Biochemist: Which surface of the target, a bacterial SDR family NAD(P)-dependent oxidoreductase, does this minibinder cover?

Target: KVALVTGASRGIGRAIAMRLANDGALVVIHYGRNKAAADETISEIESNGGKAFLIEAELNSIDGVKKLVEQLKNELQVRVGTSEIDILVNNAGIGTQGTGA

Starting binder: SLLLLQILQFLELFKGLGVKIEAYFLGDESKLSKEEKKLYNYMQKEFKKVKKEVKKIKDPKEREKKIDKFMEKMEKEIKKFEASQ

The predicted pose of the binder on its target:
């Protein structure tokens, strides 16, 4: 299974991403600005035997979301041979990324 | 409205990525106005319905029709919400 979790660098999104990875999904870790936190999430997943990769996107506009869709479809085609996902967790809040968290 | 942008983001991701099994829209309801809660509840109710319907459909074209109809319902409801602001 392939799962996308938006806003997955920390908090509830990170916890969900870790649970899905522990259940055997390939987890796409979306983050907006906090790459360091996203790196920590993917490191923890991999240290527990899970599989994940990062995708960066600003979701403050529909154009940004469309770019994420296209970017992710291309990545999945290369990595897995499909452009579709099984699970979507829409967790990112517009204001939750904050100013440097 | 932050909720409106979150809903539009969700709808774009759900349709654009061809979500096959399950989708979740997570949010903090405690900060929603009365009208925002109405839109949120409408979206959750209609999304639950379309998920049940598409599970029964094997033909990809028929599944796409149901999803497109759901998207149209949401566009109409979003316009009603916008008009009420």
């Amino acid at each position: 299974k392939v799962a996308l979790v938006t806003g997955a660098s920390r908090g509830i999104g990170r916890a969900i991403a870790m649970r899905l990875a522990n259940d055997g999904a390939l987890v796409v870790i979306h983050y907006g600005r906090n790459k360091a936190a996203a790196d920590e999430t993917i490191s923890e997943i991999e240290s527990n035997g899970g599989k994940a990769f990062l995708i960066e996107a600003e979701l403050n506009s529909i154009d940004g979301v469309k770019k994420l869709v296209e970017q992710l479809k291309n990545e999945l085609q290369v990595r897995v041979g499909t452009s579709e996902i099984d699970i979507l967790v829409n967790n990112a809040g517009i204001g939750t990324q904050g100013t440097g968290a | 409205s932050l909720l409106l942008l979150q809903i539009l983001q969700f709808l774009e991701l759900f349709k654009g990525l061809g979500v096959k099994i399950e989708a979740y829209f997570l949010g903090d309801e405690s900060k929603l106005s009365k009208e925002e809660k109405k839109l949120y509840n409408y979206m959750q109710k209609e999304f639950k319905k379309v998920k049940k319907e598409v599970k029964k459909i094997k033909d990809p074209k028929e599944r796409e029709k149901k999803i497109d109809k759901f998207m149209e319902k949401m566009e109409k409801e979003i316009k009603k919400f916008e008009a009420s602001q």

Structural biologist: The binder's first helix lies across a largely hydrophobic patch that includes target V65, L68, V69 and L88. Its strand pairs, backbone to backbone, with the target's D86 to N90 stretch. All structures and binding outcomes here are computational predictions, not assay results.

Biochemist: Take L8A with E12P. In the binder's first helix, L8 touches target I62, and E12 touches V65 and K66. Is affinity predicted to rise or fall?

Structural biologist: It falls sharply, and no reliable pose emerges. Proline probably disrupts the helix, while alanine offers less packing surface, but their effects can't be separated.

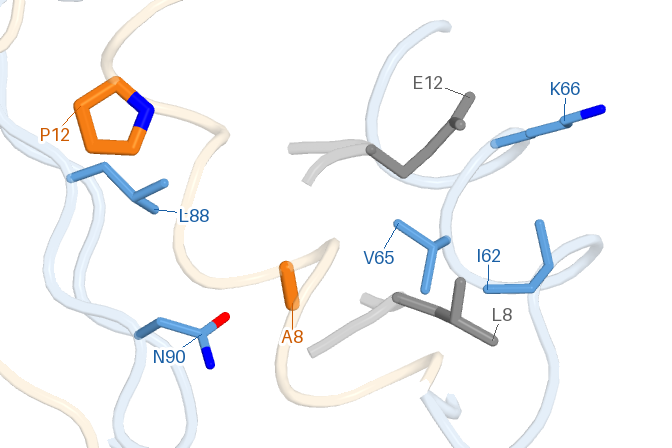
E12P and L8A, laid onto the earlier pose near target I62, V65 and K66, with old side chains gray, new ones orange and target residues blue. Throughout, dashed lines are the polar contacts of just the one model drawn; the text counts only contacts that most of the models share.

Biochemist: What about L8I with A23K, where the binder's strand residue A23 rests on target L88? Is predicted binding worse?

Structural biologist: Yes, far worse, again without a dependable pose. A long, charged lysine may fit badly against L88, though isoleucine could also disturb the helix.

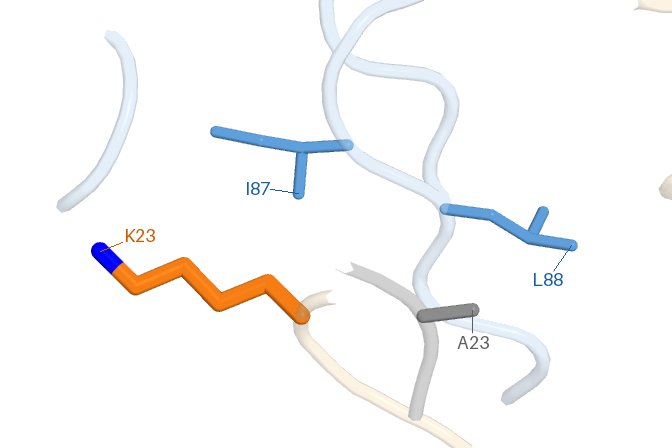
A23K beside target I87 and L88.

Biochemist: Next are E12Y and F14W. E12 lies against target V65 and K66, and F14 only grazes L88. Do they loosen the modelled hold?

Structural biologist: No, it becomes firmer, and this candidate is now the running best. Y12 packs against target I62, while W14 still just brushes L88. An aromatic ring may suit this greasy helix face better than glutamate, but either replacement could be responsible.

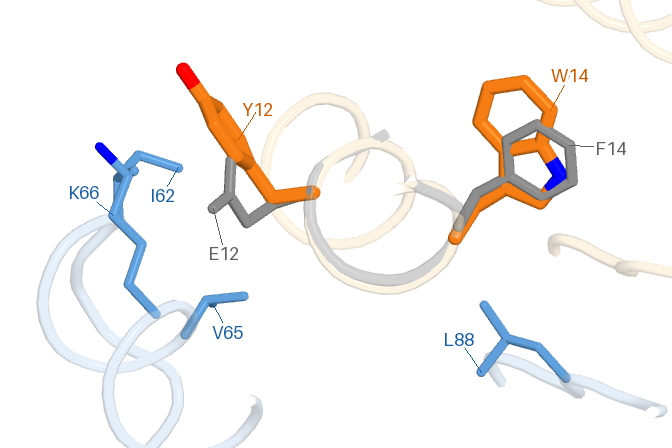
E12Y and F14W with target I62, V65, K66 and L88.

Biochemist: Consider K20H with L26T. Loop residue K20 makes a backbone hydrogen bond to target I85. Strand residue L26 contacts target V89 and pairs with N90's backbone. Is predicted binding preserved?

Structural biologist: No, it's reduced. H20 has no lasting contact, and T26 hydrogen-bonds to N90 but leaves V89. Either loss could matter.

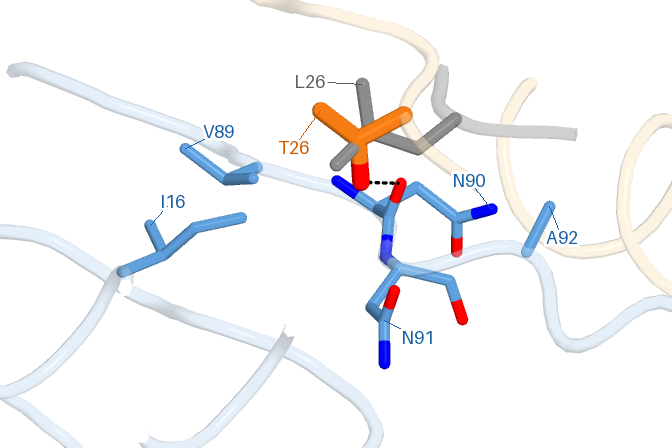
L26T among target I16, V89, N90, N91 and A92.

Biochemist: G27Y changes the loop after the binder's strand, and K73E its third helix. Neither original residue steadily touches the target. Does predicted affinity go up or down?

Structural biologist: Up, so both join the running best. Y27 packs against target A92, which also gains contact with binder Q6 and a backbone hydrogen bond with L26. Binder E73 makes no steady contact. Extending the interface is a plausible explanation, though tyrosine's effect isn't isolated.

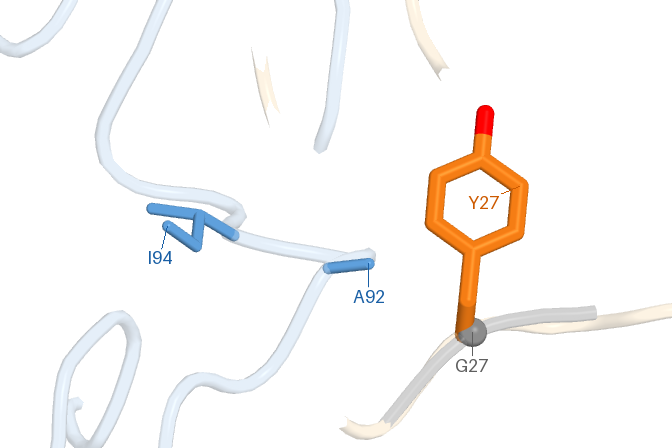
G27Y near target A92 and I94.

Biochemist: In the first helix, G16 hydrogen-bonds through its backbone to the target's K73. Is G16E expected to bind worse?

Structural biologist: No, better, and it becomes the running best. E16 keeps that bond, adds a salt bridge to the same lysine and packs against target V69. Binder Y12 moves from I62 to V65. Charge pairing probably helps, and glutamate also favors a helix more than glycine does.

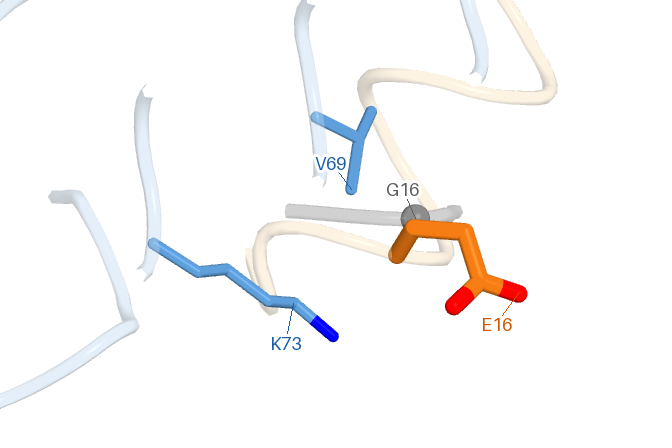
G16E with target V69 and K73.

Biochemist: Now K20H alone. Besides its backbone bond to target I85, K20 here lies against D86 and forms a salt bridge with it. Does the predicted hold weaken?

Structural biologist: Yes, greatly. H20 keeps none of those contacts. Histidine is shorter and mostly uncharged, so it probably can't replace lysine opposite the aspartate.

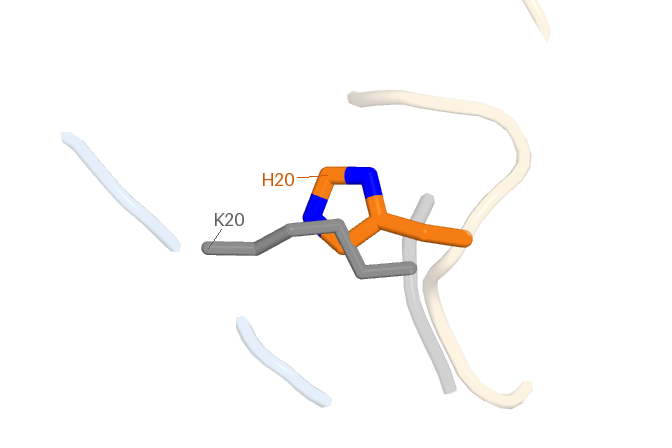
K20H, with the old binder laid onto the new pose and no target residue close enough to draw.

Biochemist: Y24F comes with K31G. Y24 pairs with the backbone of target L88 and N90, while loop residue K31 has no regular contact. Is binding preserved in the model?

Structural biologist: Yes, essentially, and the running best stands. F24 retains both backbone bonds, which need no side-chain hydroxyl, and G31 gains no contact.

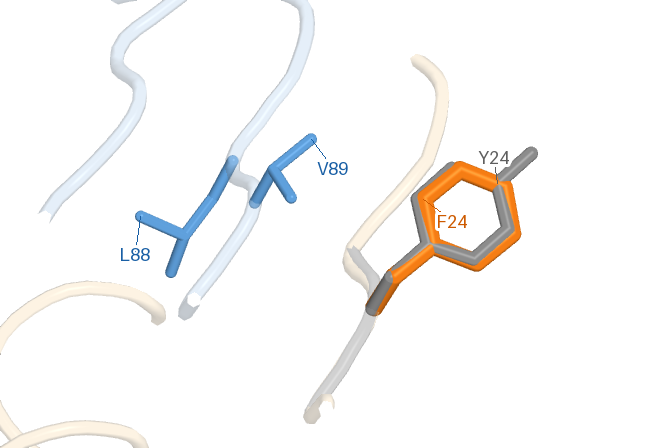
Y24F beside target L88 and V89.

Biochemist: Take L2I with L17E. L2 now has no stable contact. L17 nestles against target L72, K73 and I85, with a backbone bond to I85. Is affinity predicted to be gained or lost?

Structural biologist: Lost, by a wide margin. The binder shifts, with I2 reaching target L59, A92 and G93. E17 touches E84 and I85 but leaves L72 and K73, and binder Q9 loses its hydrogen bonds to L59 and S61. A charge at this hydrophobic anchor is the likelier cause.

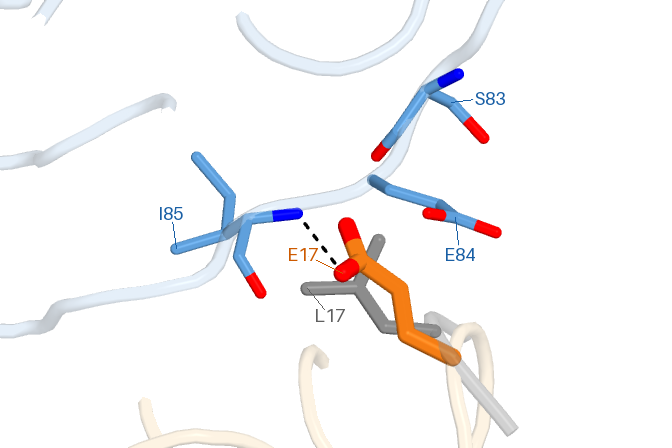
L17E near target S83, E84 and I85, with the old binder laid onto the new pose.

Biochemist: And F10S with L17H? F10, in the first helix, covers target L88 and N90, and L17 sits against L72, K73 and I85. Is computed binding worse?

Structural biologist: Yes, much worse, and the pose moves. S10 hydrogen-bonds to N90 but abandons L88, while H17 turns to target S83 and E84. The new polar contacts apparently don't compensate for the lost hydrophobic packing.

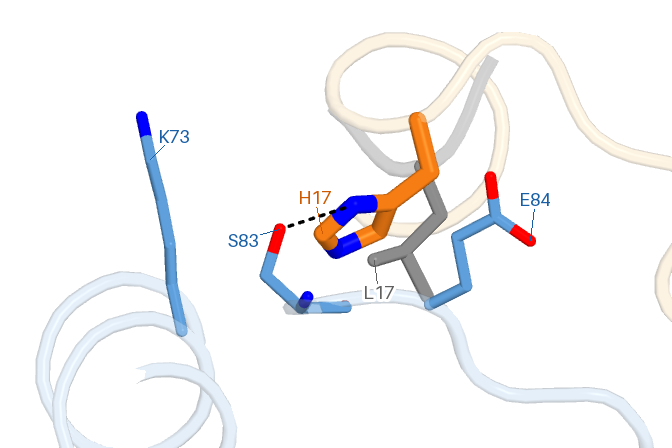
L17H near target K73, S83 and E84, with the old binder laid onto the new pose.

Biochemist: F10Y and L26F alter the residues touching target L88 and N90, and V89 and N90, respectively. Do they reduce the predicted hold?

Structural biologist: They do. Yet Y10 and F26 keep those contacts, and F26 adds target I16, so contacts alone don't explain it. A buried hydroxyl or a crowded ring might be the cost.

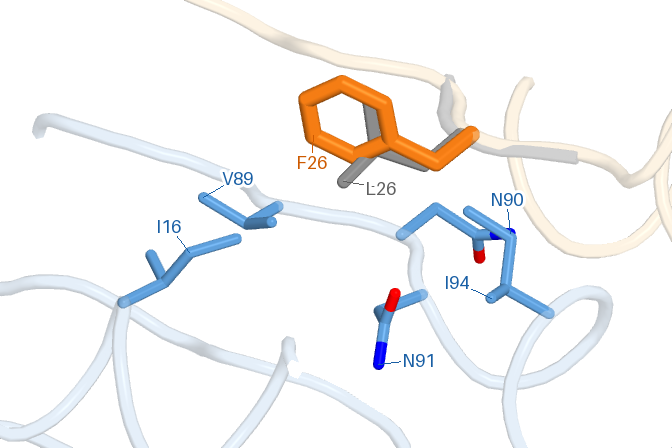
L26F among target I16, V89, N90, N91 and I94.

Biochemist: Binder K69, in the third helix, makes no steady target contact. Does K69E preserve predicted binding?

Structural biologist: Essentially, yes. E69 makes none either, which probably explains why reversing the charge matters little. It isn't carried forward.

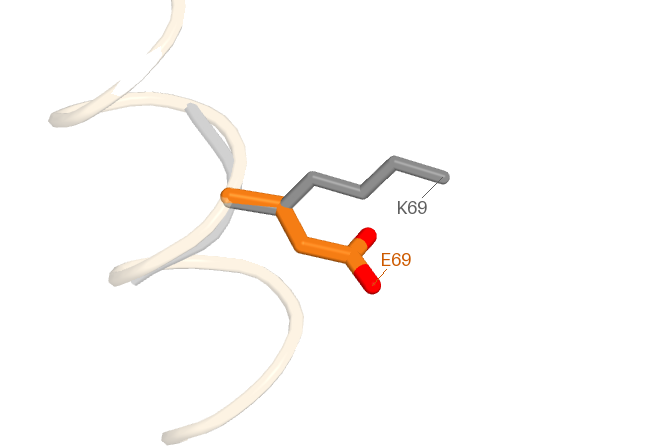
K69E, with no target residue close enough to draw.

Biochemist: Y24F returns with I78M. Y24 pairs with target L88 and N90, and third-helix I78 lacks a regular contact. Does computed affinity rise or fall?

Structural biologist: Neither, and the running best stays. F24 preserves the pairing, and M78 remains off the interface. Binder L5 loses contact with target I62 at no evident cost.

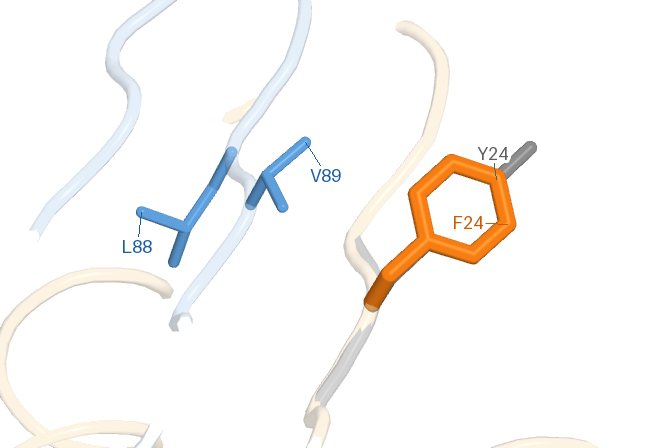
Y24F with target L88 and V89.

Biochemist: Is K31G alone, at that loop position without a steady target contact, predicted to bind worse?

Structural biologist: No, it's comparable, and isn't kept. Glycine makes no contact either, so the lysine side chain seems dispensable.

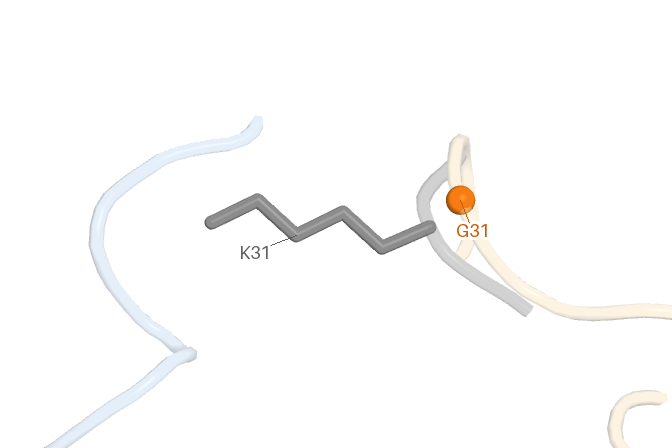
K31G, with no target residue within drawing range.

Biochemist: Consider F10M with L26Q. F10 rests on target L88 and N90, while L26 touches V89 and bonds to N90's backbone. Is the modelled hold reduced?

Structural biologist: Yes. M10 retains both neighbors, but Q26 only skims N90 and A92, losing the V89 packing and the backbone bond. Polar glutamine may loosen this end of the strand, and flexible methionine may fill the ring's space less well.

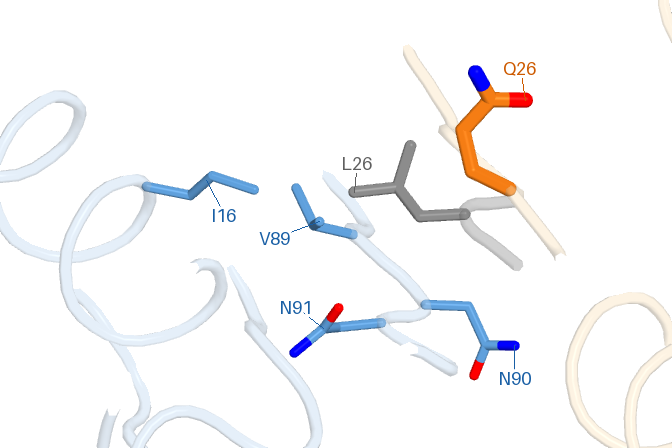
L26Q near target I16, V89, N90 and N91.

Biochemist: What about F10V with W14L? F10 spans target L88 and N90, and W14 brushes L88. Is predicted binding preserved?

Structural biologist: No, it drops steeply. L14 now packs against L88, but V10 reaches only N90, and binder Q9 loses its bonds to target L59 and S61. Smaller side chains may leave the helix poorly seated, with the blame unresolved between them.

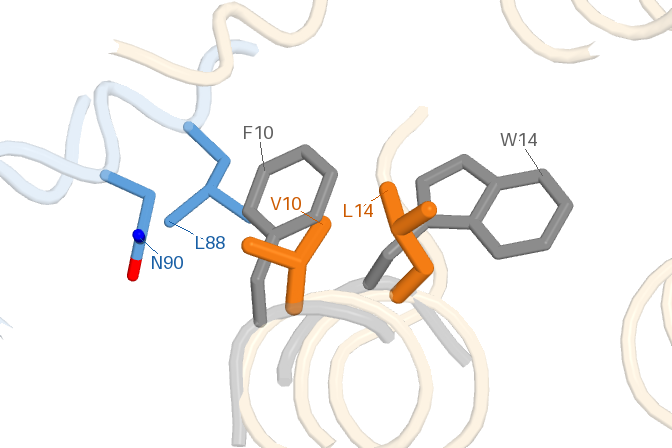
F10V and W14L beside target L88 and N90.

Biochemist: K31G and K69E together replace two binder lysines that lack steady target contacts. Is there a predicted gain or loss?

Structural biologist: Neither, so the running best is unchanged. Both positions stay off the interface, consistent with each replacement alone.

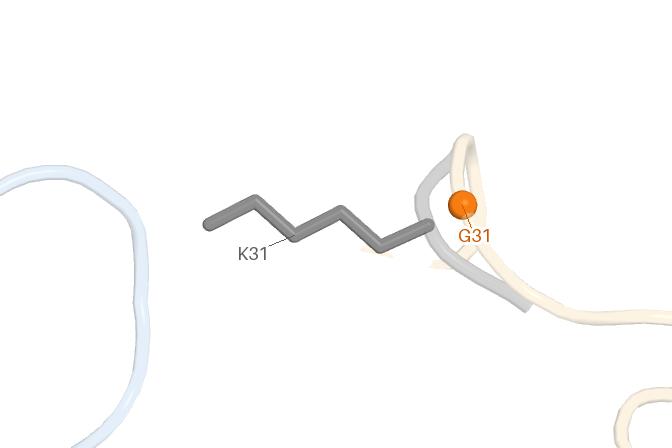
K31G in the paired variant, with no target residue near enough to draw.

Biochemist: Take L2K with Q6H. L2 has no persistent contact, while Q6 hydrogen-bonds to target N90 and the backbone of A92. Is binding expected to be worse?

Structural biologist: Yes, worse. K2 just grazes target Q97. H6 bonds to N90 and packs against N90 through A92, but the hydrogen bond to A92 goes. Binder A23 and F25 also lose their packing on L88 and N90. The ring may nudge the strand aside, though lysine's part isn't excluded.

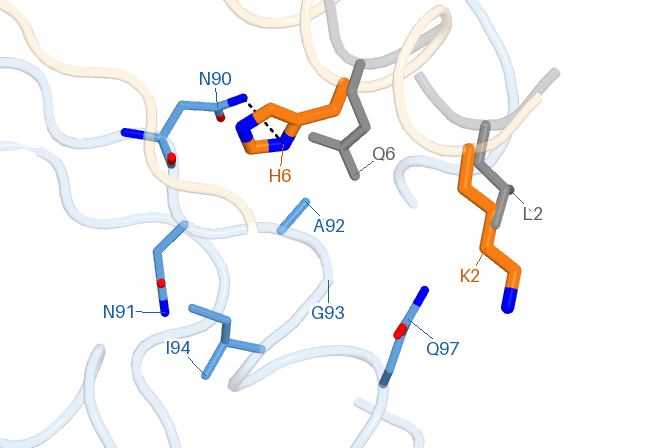
Q6H and L2K near target N90, N91, A92 and Q97.

Biochemist: Now Q9I with L17W. Q9 hydrogen-bonds to the backbone of target L59 and S61 and touches L59 and V65. L17 sits against L72, K73 and I85. Does the predicted hold weaken?

Structural biologist: Yes, severely, and the binder shifts. I9 packs against L59, V65, L68 and L88, but its side chain can't hydrogen-bond. W17 spreads onto S83 and E84 and loses the backbone pairing with I85. Lost polar anchoring and excess bulk could both displace the helix.

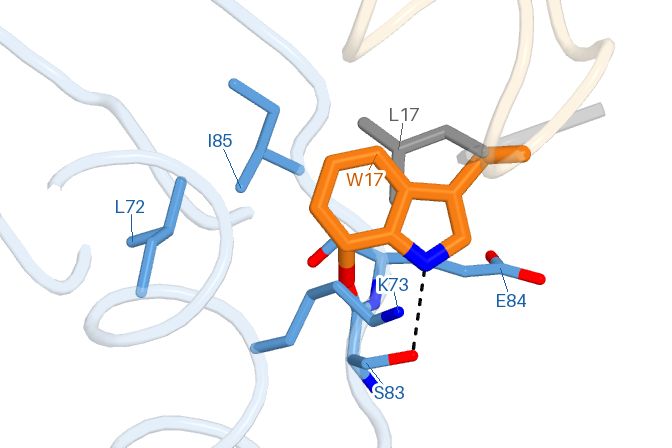
L17W among target L72, K73, S83, E84 and I85, with the old binder laid onto the new pose.

Biochemist: Which design is best overall?

Structural biologist: The one carrying E12Y, F14W, G16E, G27Y and K73E. It is predicted to bind far better than the starting design, with a confidently modelled interface, although Y27's contact with target A92 isn't a steady feature of it.

Final binder: SLLLLQILQFLYLWKELGVKIEAYFLYDESKLSKEEKKLYNYMQKEFKKVKKEVKKIKDPKEREKKIDKFMEEMEKEIKKFEASQ

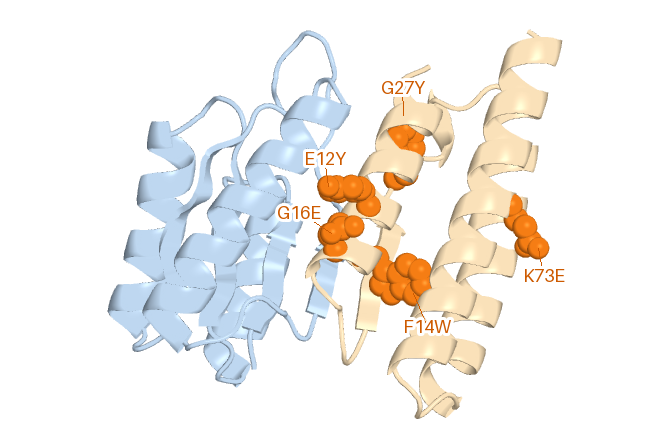
The final complex, with the target pale blue, the binder pale orange and side chains that differ from the start as orange spheres.

Biochemist: What does this target want from a binder?

Structural biologist: The predictions favor a hydrophobic helix face with polar anchors, next to a strand paired with target D86 to N90. The clearest evidence, from single replacements, supports glutamate at binder position 16 opposite target K73 and lysine at 20 opposite D86.

The remaining preferences rest on paired replacements. They favor phenylalanine at 10 over target L88, leucine at 17 against L72 and I85, and leucine at 26 against V89. Glutamines at 6 and 9 supply hydrogen bonds, and tyrosine at 12 covers V65, K66 and V69. Tryptophan at 14 and tyrosine at 27 belong to candidates with better predicted binding, but their own contributions are uncertain. Position 24 accepts phenylalanine or tyrosine, and 31, 69 and 78 tolerate the changes tried.

The predictions argue against histidine at 20 and, more tentatively, proline within the first helix, lysine at 23, small residues at 10, and polar or bulkier ones at 17 and 26. Extra contacts don't guarantee better predicted binding, especially when existing anchors are lost.